The target is a DUF393 domain-containing protein from an Acidobacteriota bacterium.

Target sequence: MLLIAYDGECSLCIRRADWLKRQDTQAQLMLFPLQHPELVRMAPELAGRKLHGQVHGMDLTTREVFIAEELLRPLLRALPRWAWLTPFLLIPGLRSWIGRWFLSKT

Starting binder sequence: DEYYLEKKAEKIKEEVKKEGFKFDSFIQDPSPDQLDLIFLAATEKDAKDIENFLKKKYPKSEIKLNKLKLPPKVPGQKEEWLIVIRLR

Here is the predicted structure of the unmutated complex.
Amino acid sequence: MLLIAYDGECSLCIRRADWLKRQDTQAQLMLFPLQHPELVRMAPELAGRKLHGQVHGMDLTTREVFIAEELLRPLLRALPRWAWLTPFLLIPGLRSWIGRWFLSKT
Amino acid sequence: DEYYLEKKAEKIKEEVKKEGFKFDSFIQDPSPDQLDLIFLAATEKDAKDIENFLKKKYPKSEIKLNKLKLPPKVPGQKEEWLIVIRLR
């Protein structure tokens, strides 16, 4: 289970979160805006952080924190349709392109 | 439509309670096209009981079980099990 905190005041970020939620056929993602009460309860480590245009996330099984592109690997592994992209994260140009497609960098 | 899903969510919560299954929390996670209902159970047995009941009663719904490690907010805080049923 991967929890992802995003900017709830950014309409593009909201639409991307909605798109990611639709890709989550295994119900492995929890996507909450930073100030959501359940995010504060489940992942207080994220609640006090400033996002600075970077998405933040946590693996709720291990409590490991992921920032920005660090999220791509656990995110792709959670999405069966897109998991085949995981090895391409080793290639910097492709990693940036994949990150732009799945995550907001701003 | 939102009212219909909210009414169904409360029905499902009450059905789980009526069967005597135990859960610590019930969370609704709405999005534009769907509503995720989340049950947090303190034991794997309670979680499996809820999962099996929901799979039998709502076989067309997506239902998943996850083991979580929640933050220790009180002494003795341990692992919890999360059951999601997705309503569309």
């Amino acid at each position: 289970m991967l929890l992802i905190a995003y900017d709830g005041e950014c309409s593009l970020c909201i639409r991307r979160a909605d798109w990611l939620k639709r890709q989550d056929t295994q119900a492995q993602l929890m996507l909450f805006p930073l100030q959501h009460p359940e995010l504060v309860r489940m992942a207080p480590e994220l609640a006090g952080r400033k996002l600075h245009g970077q998405v933040h996330g946590m693996d709720l099984t291990t409590r490991e924190v992921f920032i920005a592109e660090e999220l791509l690997r656990p995110l792709l592994r959670a999405l069966p349709r897109w998991a085949w992209l995981t090895p391409f994260l080793l290639i910097p140009g492709l990693r940036s392109w994949i990150g732009r497609w799945f995550l907001s960098k701003t | 439509d939102e009212y219909y899903l909210e009414k169904k969510a409360e029905k499902i919560k009450e059905e789980v309670k009526k069967e005597g299954f135990k859960f610590d929390s019930f969370i609704q996670d709405p999005s534009p096209d769907q509503l995720d209902l989340i049950f947090l159970a303190a034991t794997e047995k309670d979680a499996k009981d809820i999962e099996n009941f929901l799979k039998k009663k709502y076989p067309k719904s997506e239902i998943k079980l996850n083991k979580l490690k929640l933050p220790p907010k009180v002494p003795g805080q341990k692992e919890e099990w999360l059951i999601v049923i997705r309503l569309r």

All structures and outcomes here are predicted rather than measured, and real binding may differ.

The first candidate puts glycine in place of the binder's Ser25, in strand 1, and arginine in place of Lys64, in strand 3. The serine grazes target Arg41, while the lysine lies against target Gln26 and hydrogen-bonds to it. With this pair, predicted binding suffers, and the starting design remains the incumbent. Gly25 has no stable partner, Arg64 bonds to the backbone of Gln26, and contacts elsewhere with target Met1, Met42 and Thr61 are lost. Either replacement could be responsible.

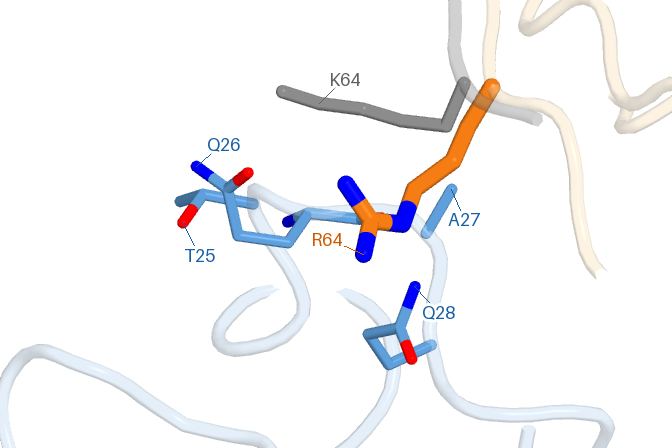
Arginine (orange) in place of Lys64 (gray), with target Thr25, Gln26, Ala27 and Gln28 in blue. These views use one predicted model apiece and draw its polar contacts as dashes; the description keeps to bonds found in a majority of the models.

The next candidate has glutamate in place of Arg86, a strand 4 residue that sits near the like-charged target Lys21 and holds target Asp24 through a salt bridge and a hydrogen bond to its backbone. This variant should bind less tightly than the incumbent and is set aside. Glu86 only brushes target Lys21 and Ala27, the binder shifts, and its Asp29 loses a salt bridge to Lys21. Pairing with Asp24 appears to matter more than relieving repulsion from Lys21.

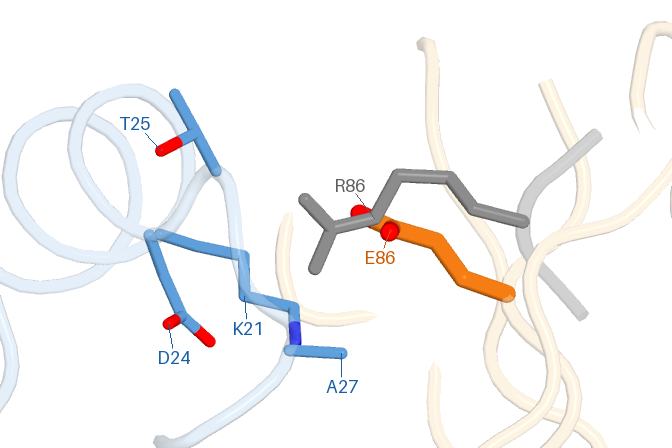
Glutamate in place of Arg86, with target Lys21, Asp24, Thr25 and Ala27.

In strand 3, methionine is tried in place of Leu68, which rests against target Met1 and Leu60. The binder's modelled hold tightens, and this candidate becomes the incumbent. Met68 keeps the Leu60 contact and meets target Met42 instead of Met1, which binder Val84 now touches. A longer, more flexible side chain probably spans this nonpolar patch more easily.

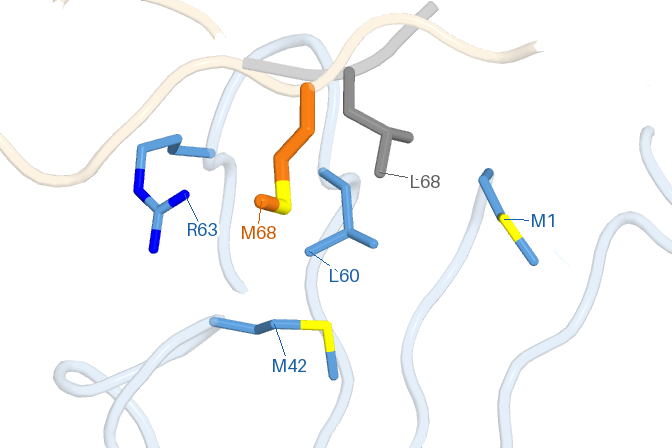
Methionine in place of Leu68, with target Met1, Met42, Leu60 and Arg63.

Alanine then stands in place of Leu70, a loop residue in marginal contact with target Arg63. Predicted binding is essentially unaffected, so leucine stays. The alanine is just as peripheral, although binder Pro72 gains contact with target Glu45. The leucine's bulk seems to contribute little.

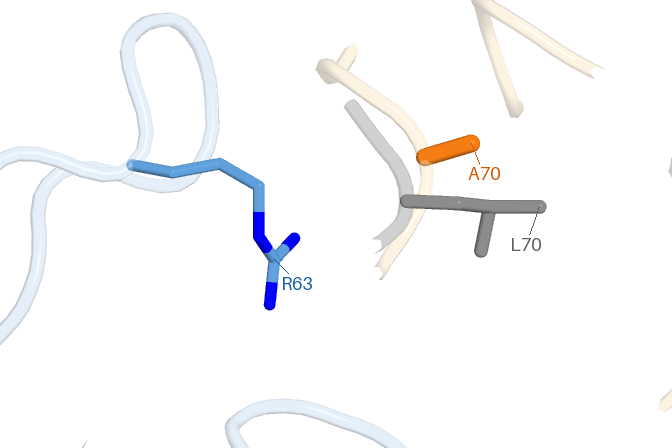
Alanine in place of Leu70, with target Arg63.

Another candidate carries isoleucine in place of Leu40, which skims target Arg41 from strand 2. It is expected to bind more weakly than the incumbent and is dropped. Ile40 presses against Arg41, but the binder moves, gaining contacts through Phe26 while losing those of Ser25, Ile27 and Ser31 with target Arg41, Glu38 and Lys21, respectively. Branching close to the backbone may disturb how the sheet sits.

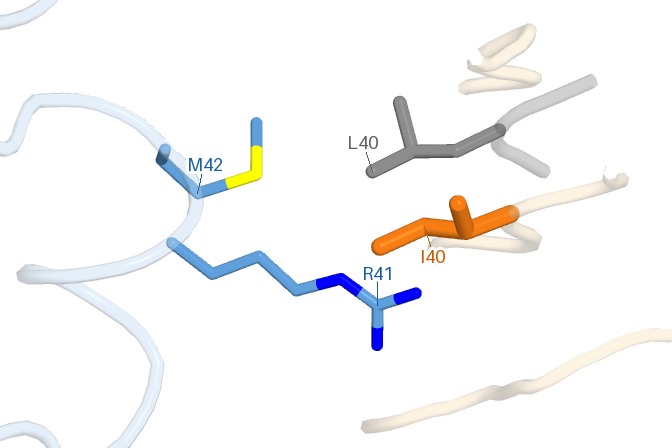
Isoleucine in place of Leu40, with target Arg41 and Met42.

With alanine in place of Ser31, a strand 1 residue lying against target Lys21, the computed hold is about the same, and serine is retained. Ala31 preserves that contact, though binder Ser25 loses its hydrogen bond to target Arg41. The hydroxyl at position 31 thus looks dispensable.

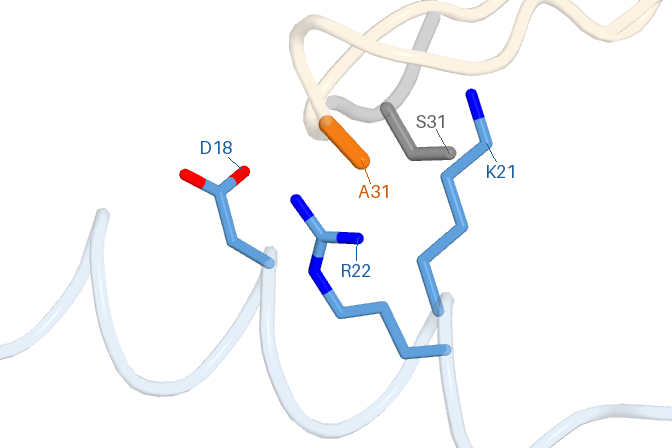
Alanine in place of Ser31, with target Asp18, Lys21 and Arg22.

Next comes leucine in place of Glu62, a loop residue that scarcely reaches target Thr25. Predicted binding improves, and the replacement joins Met68 in the incumbent. Leu62 settles against target Gln26. It plausibly covers the carbon portion of that side chain, whereas the glutamate has no charged partner on the target.

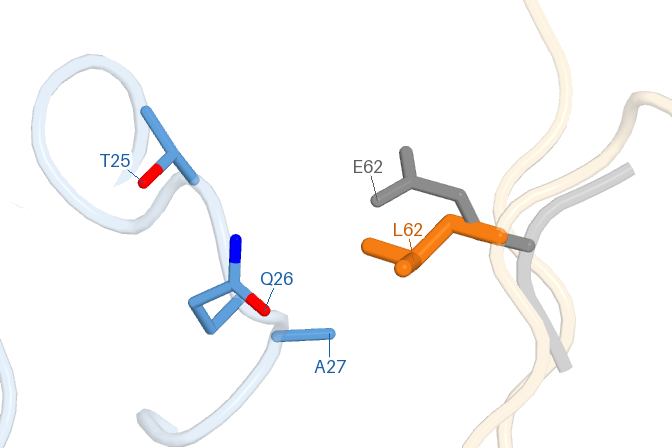
Leucine in place of Glu62, with target Thr25, Gln26 and Ala27.

Valine in place of Lys64 is then combined with alanine in place of Leu70. The lysine hydrogen-bonds to target Gln26, and the leucine lies at the fringe of target Arg63. This variant should bind about as well as the incumbent, which stands. Val64 makes only glancing contact with target Gln26, Ala27 and Gln28, Ala70 stays marginal, and binder Ile27 picks up target Phe32. The lysine's hydrogen bond is apparently not essential.

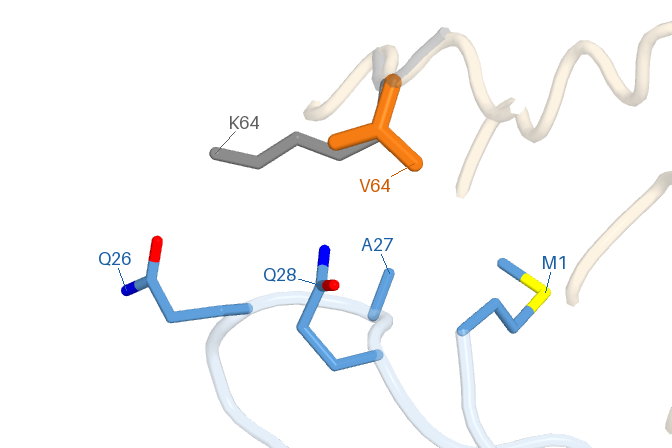
Valine in place of Lys64, with target Met1, Gln26, Ala27 and Gln28.

In strand 1, asparagine goes in place of the binder's Gln28, which hydrogen-bonds to the backbone of target Leu31. The predicted hold hardly changes, and the replacement is not adopted. Asn28 finds no lasting partner, presumably because it is shorter, so this bond seems to be worth little.

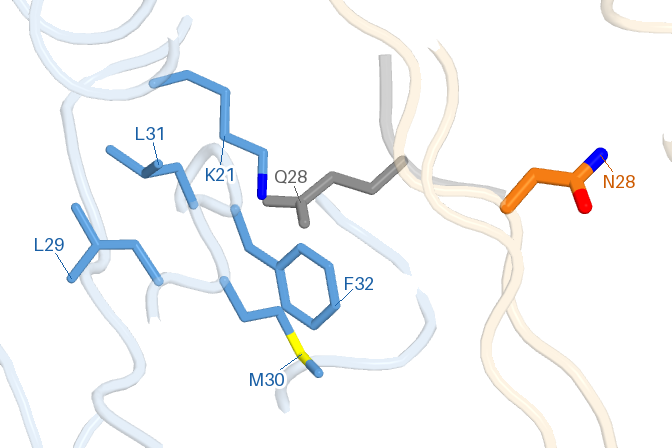
Asparagine in place of binder Gln28, with target Lys21 and Leu29 through Phe32.

Valine is tried in place of Phe26, whose ring extends from strand 1 to target Met30, Phe32, Glu38 and Met42. Computed binding is largely unaffected, and the incumbent is kept. Val26 maintains none of these contacts, while neighbouring Ile27 gains one with target Phe32. That may compensate in part, but the contacts do not fully explain the tolerance.

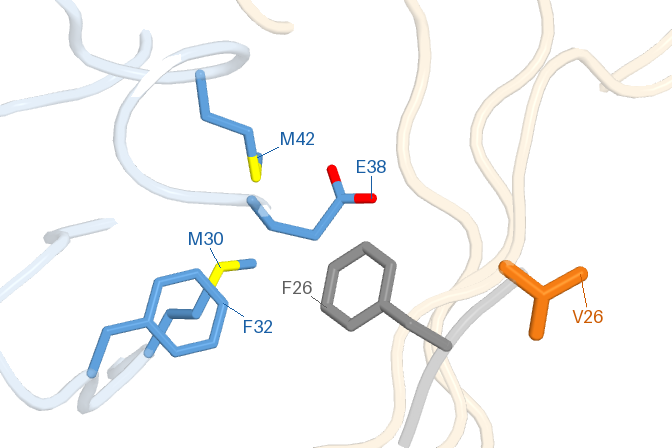
Valine in place of Phe26, with target Met30, Phe32, Glu38 and Met42.

A further candidate has glutamine in place of Asn66 and aspartate in place of Arg86. The asparagine, in strand 3, touches target Met1, and the arginine pairs with target Asp24 and leans on target Ala27. The variant is predicted to bind less tightly than the incumbent and is discarded. Gln66 adds a hydrogen bond to the Met1 backbone, but Asp86 hardly meets Asp24, and binder Lys64 and Lys67 lose their bonds to target Gln26 and Thr61. The effects cannot be separated, although the result agrees with the earlier cost of an acid at position 86.

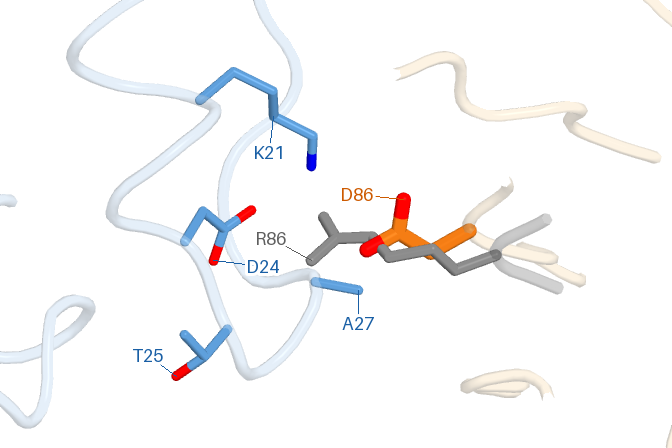
Aspartate in place of Arg86, with target Lys21, Asp24, Thr25 and Ala27.

Proline in place of Ser31 is paired with isoleucine in place of Lys64. In the incumbent, the serine lightly touches target Lys21 and the lysine bonds to target Gln26. With both, the modelled hold loosens, and neither is kept. Pro31 sits against target Lys21 and Arg22, but Ile64 disengages and the binder shifts, parting its Leu62 from Gln26. Proline's rigid backbone or the change in strand 3 could each be the cause.

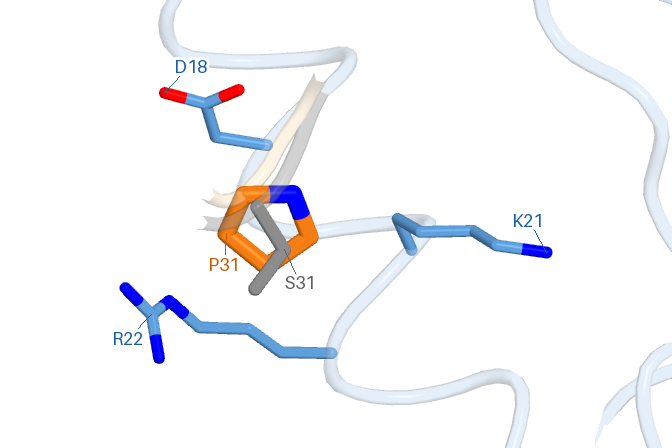
Proline in place of Ser31, with target Asp18, Lys21 and Arg22.

Methionine is then put in place of Lys67, a strand 3 residue with a backbone hydrogen bond to target Thr61. Predicted binding suffers severely, so lysine stays. Met67 has no consistent target contact, and the repositioned binder loses the salt bridge from Asp36 to target Lys21, along with the contacts of Leu62 with target Gln26 and Met68 with target Met42. The cost probably reflects this wider rearrangement, though the contacts do not show why the new side chain triggers it.

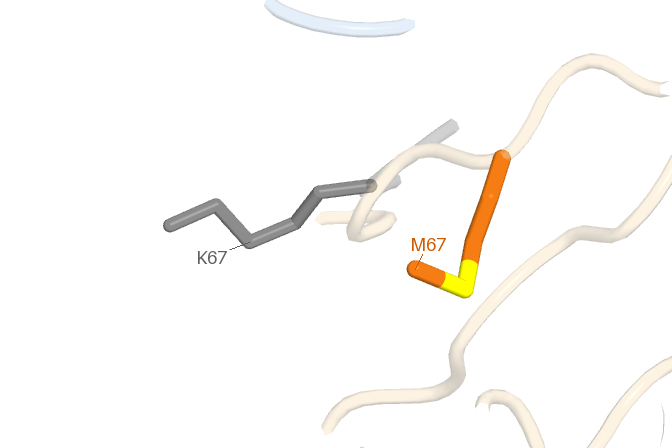
Methionine in place of Lys67, with the old binder overlaid on the new pose.

The following candidate has tyrosine in place of Pro71, a loop residue resting on target Pro44 and Arg63. It should bind roughly as well as the incumbent and is not carried forward. Tyr71 keeps both partners and adds target Glu45, which suggests that more bulk here brings little benefit.

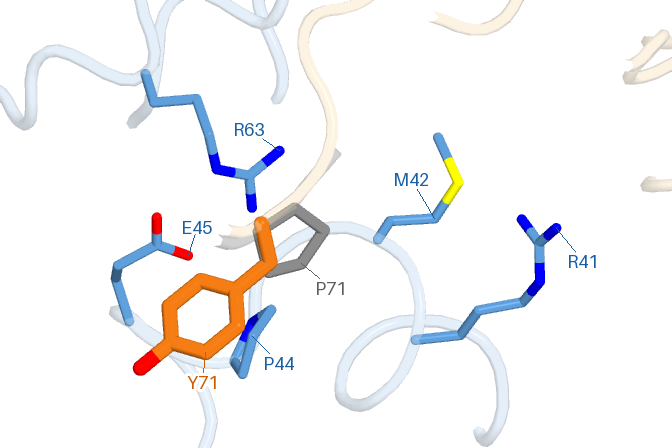
Tyrosine in place of Pro71, with target Arg41, Met42, Pro44, Glu45 and Arg63.

Asparagine in place of binder Gln28 returns, now with isoleucine in place of Gln34 in strand 2. Gln28 bonds to the backbone of target Leu31, and Gln34 just reaches target Lys21. With these replacements, the predicted hold tightens, and both enter the incumbent. Asn28 again lacks a partner, Ile34 lies against Lys21, and binder Ile27 gains target Phe32. Because Asn28 alone makes little difference, the gain probably depends on Ile34, whose nonpolar side chain suits the lysine's hydrocarbon stem.

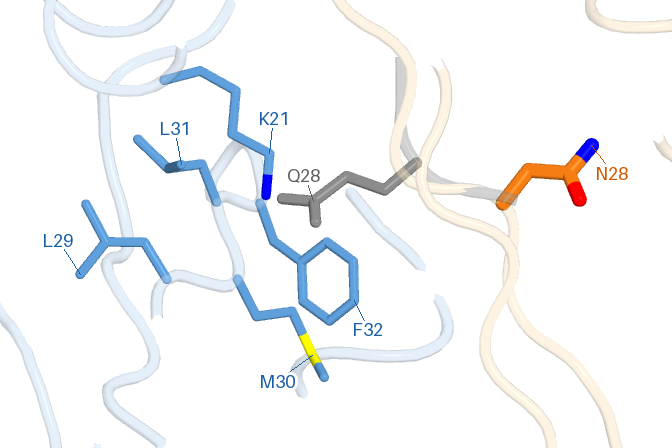
Asparagine in place of binder Gln28, with target Lys21, Leu29, Met30, Leu31 and Phe32.

Glycine is tried in place of Ser31, which sits against target Lys21. Computed binding suffers, and serine remains. Gly31 only skirts target Asp18 and Lys21, and binder Ile27 loses target Phe32, Glu38 and Met42, although the binder's Asp24 gains a salt bridge to target Arg41. Since alanine is tolerated here, at least a small side chain may be needed to meet Lys21 or to steady the strand.

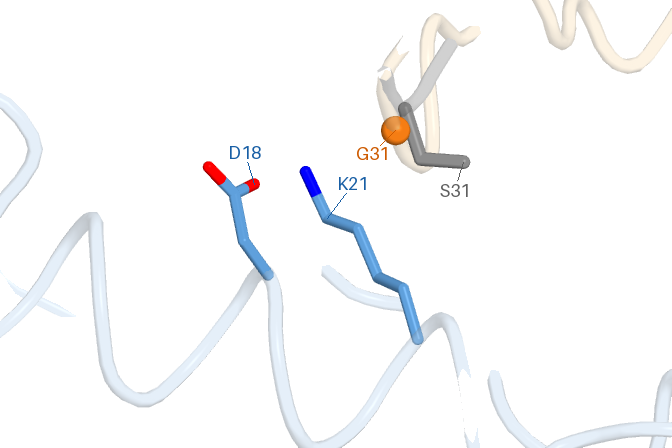
Glycine in place of Ser31, with target Asp18 and Lys21.

The best design overall has asparagine in place of Gln28, isoleucine in place of Gln34, leucine in place of Glu62 and methionine in place of Leu68. It is predicted to bind far better than the starting design, and its interface is modelled with confidence.

Final binder sequence: DEYYLEKKAEKIKEEVKKEGFKFDSFINDPSPDILDLIFLAATEKDAKDIENFLKKKYPKSLIKLNKMKLPPKVPGQKEEWLIVIRLR

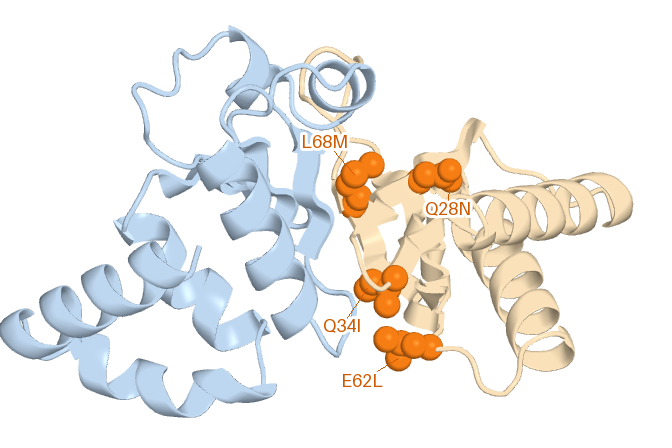
The final complex, with the target in pale blue, the binder in pale orange and the side chains that differ from the start as orange spheres.

Against this target, the predictions favor well-placed nonpolar side chains: methionine at binder position 68 against target Met42 and Leu60, leucine at 62 against target Gln26, and isoleucine at 34 along target Lys21. These add to the contacts of binder Ile27 with target Phe32, Glu38 and Met42, Ile38 with target Met30, and Val84 with target Met1. The favored design also matches charges, with Asp29 and Asp36 facing target Lys21, Asp33 facing target Arg22, Glu80 facing target Arg41 and Arg86 facing target Asp24, although only the Arg86 pairing is tested by replacement. In strand 3, Lys67 and Lys69 supply backbone hydrogen bonds to target Leu60, Thr61 and Arg63.

The predictions disfavor an acid at binder position 86, glycine at 31, isoleucine at 40 and, most strongly, methionine at 67. Serine or alanine suits position 31, and positions 26, 28, 70 and 71 tolerate the replacements tried. Every candidate that shifts the binder on the target is predicted to bind more weakly despite forming new contacts, so the favored approach is to add nonpolar contact while preserving the binder's position.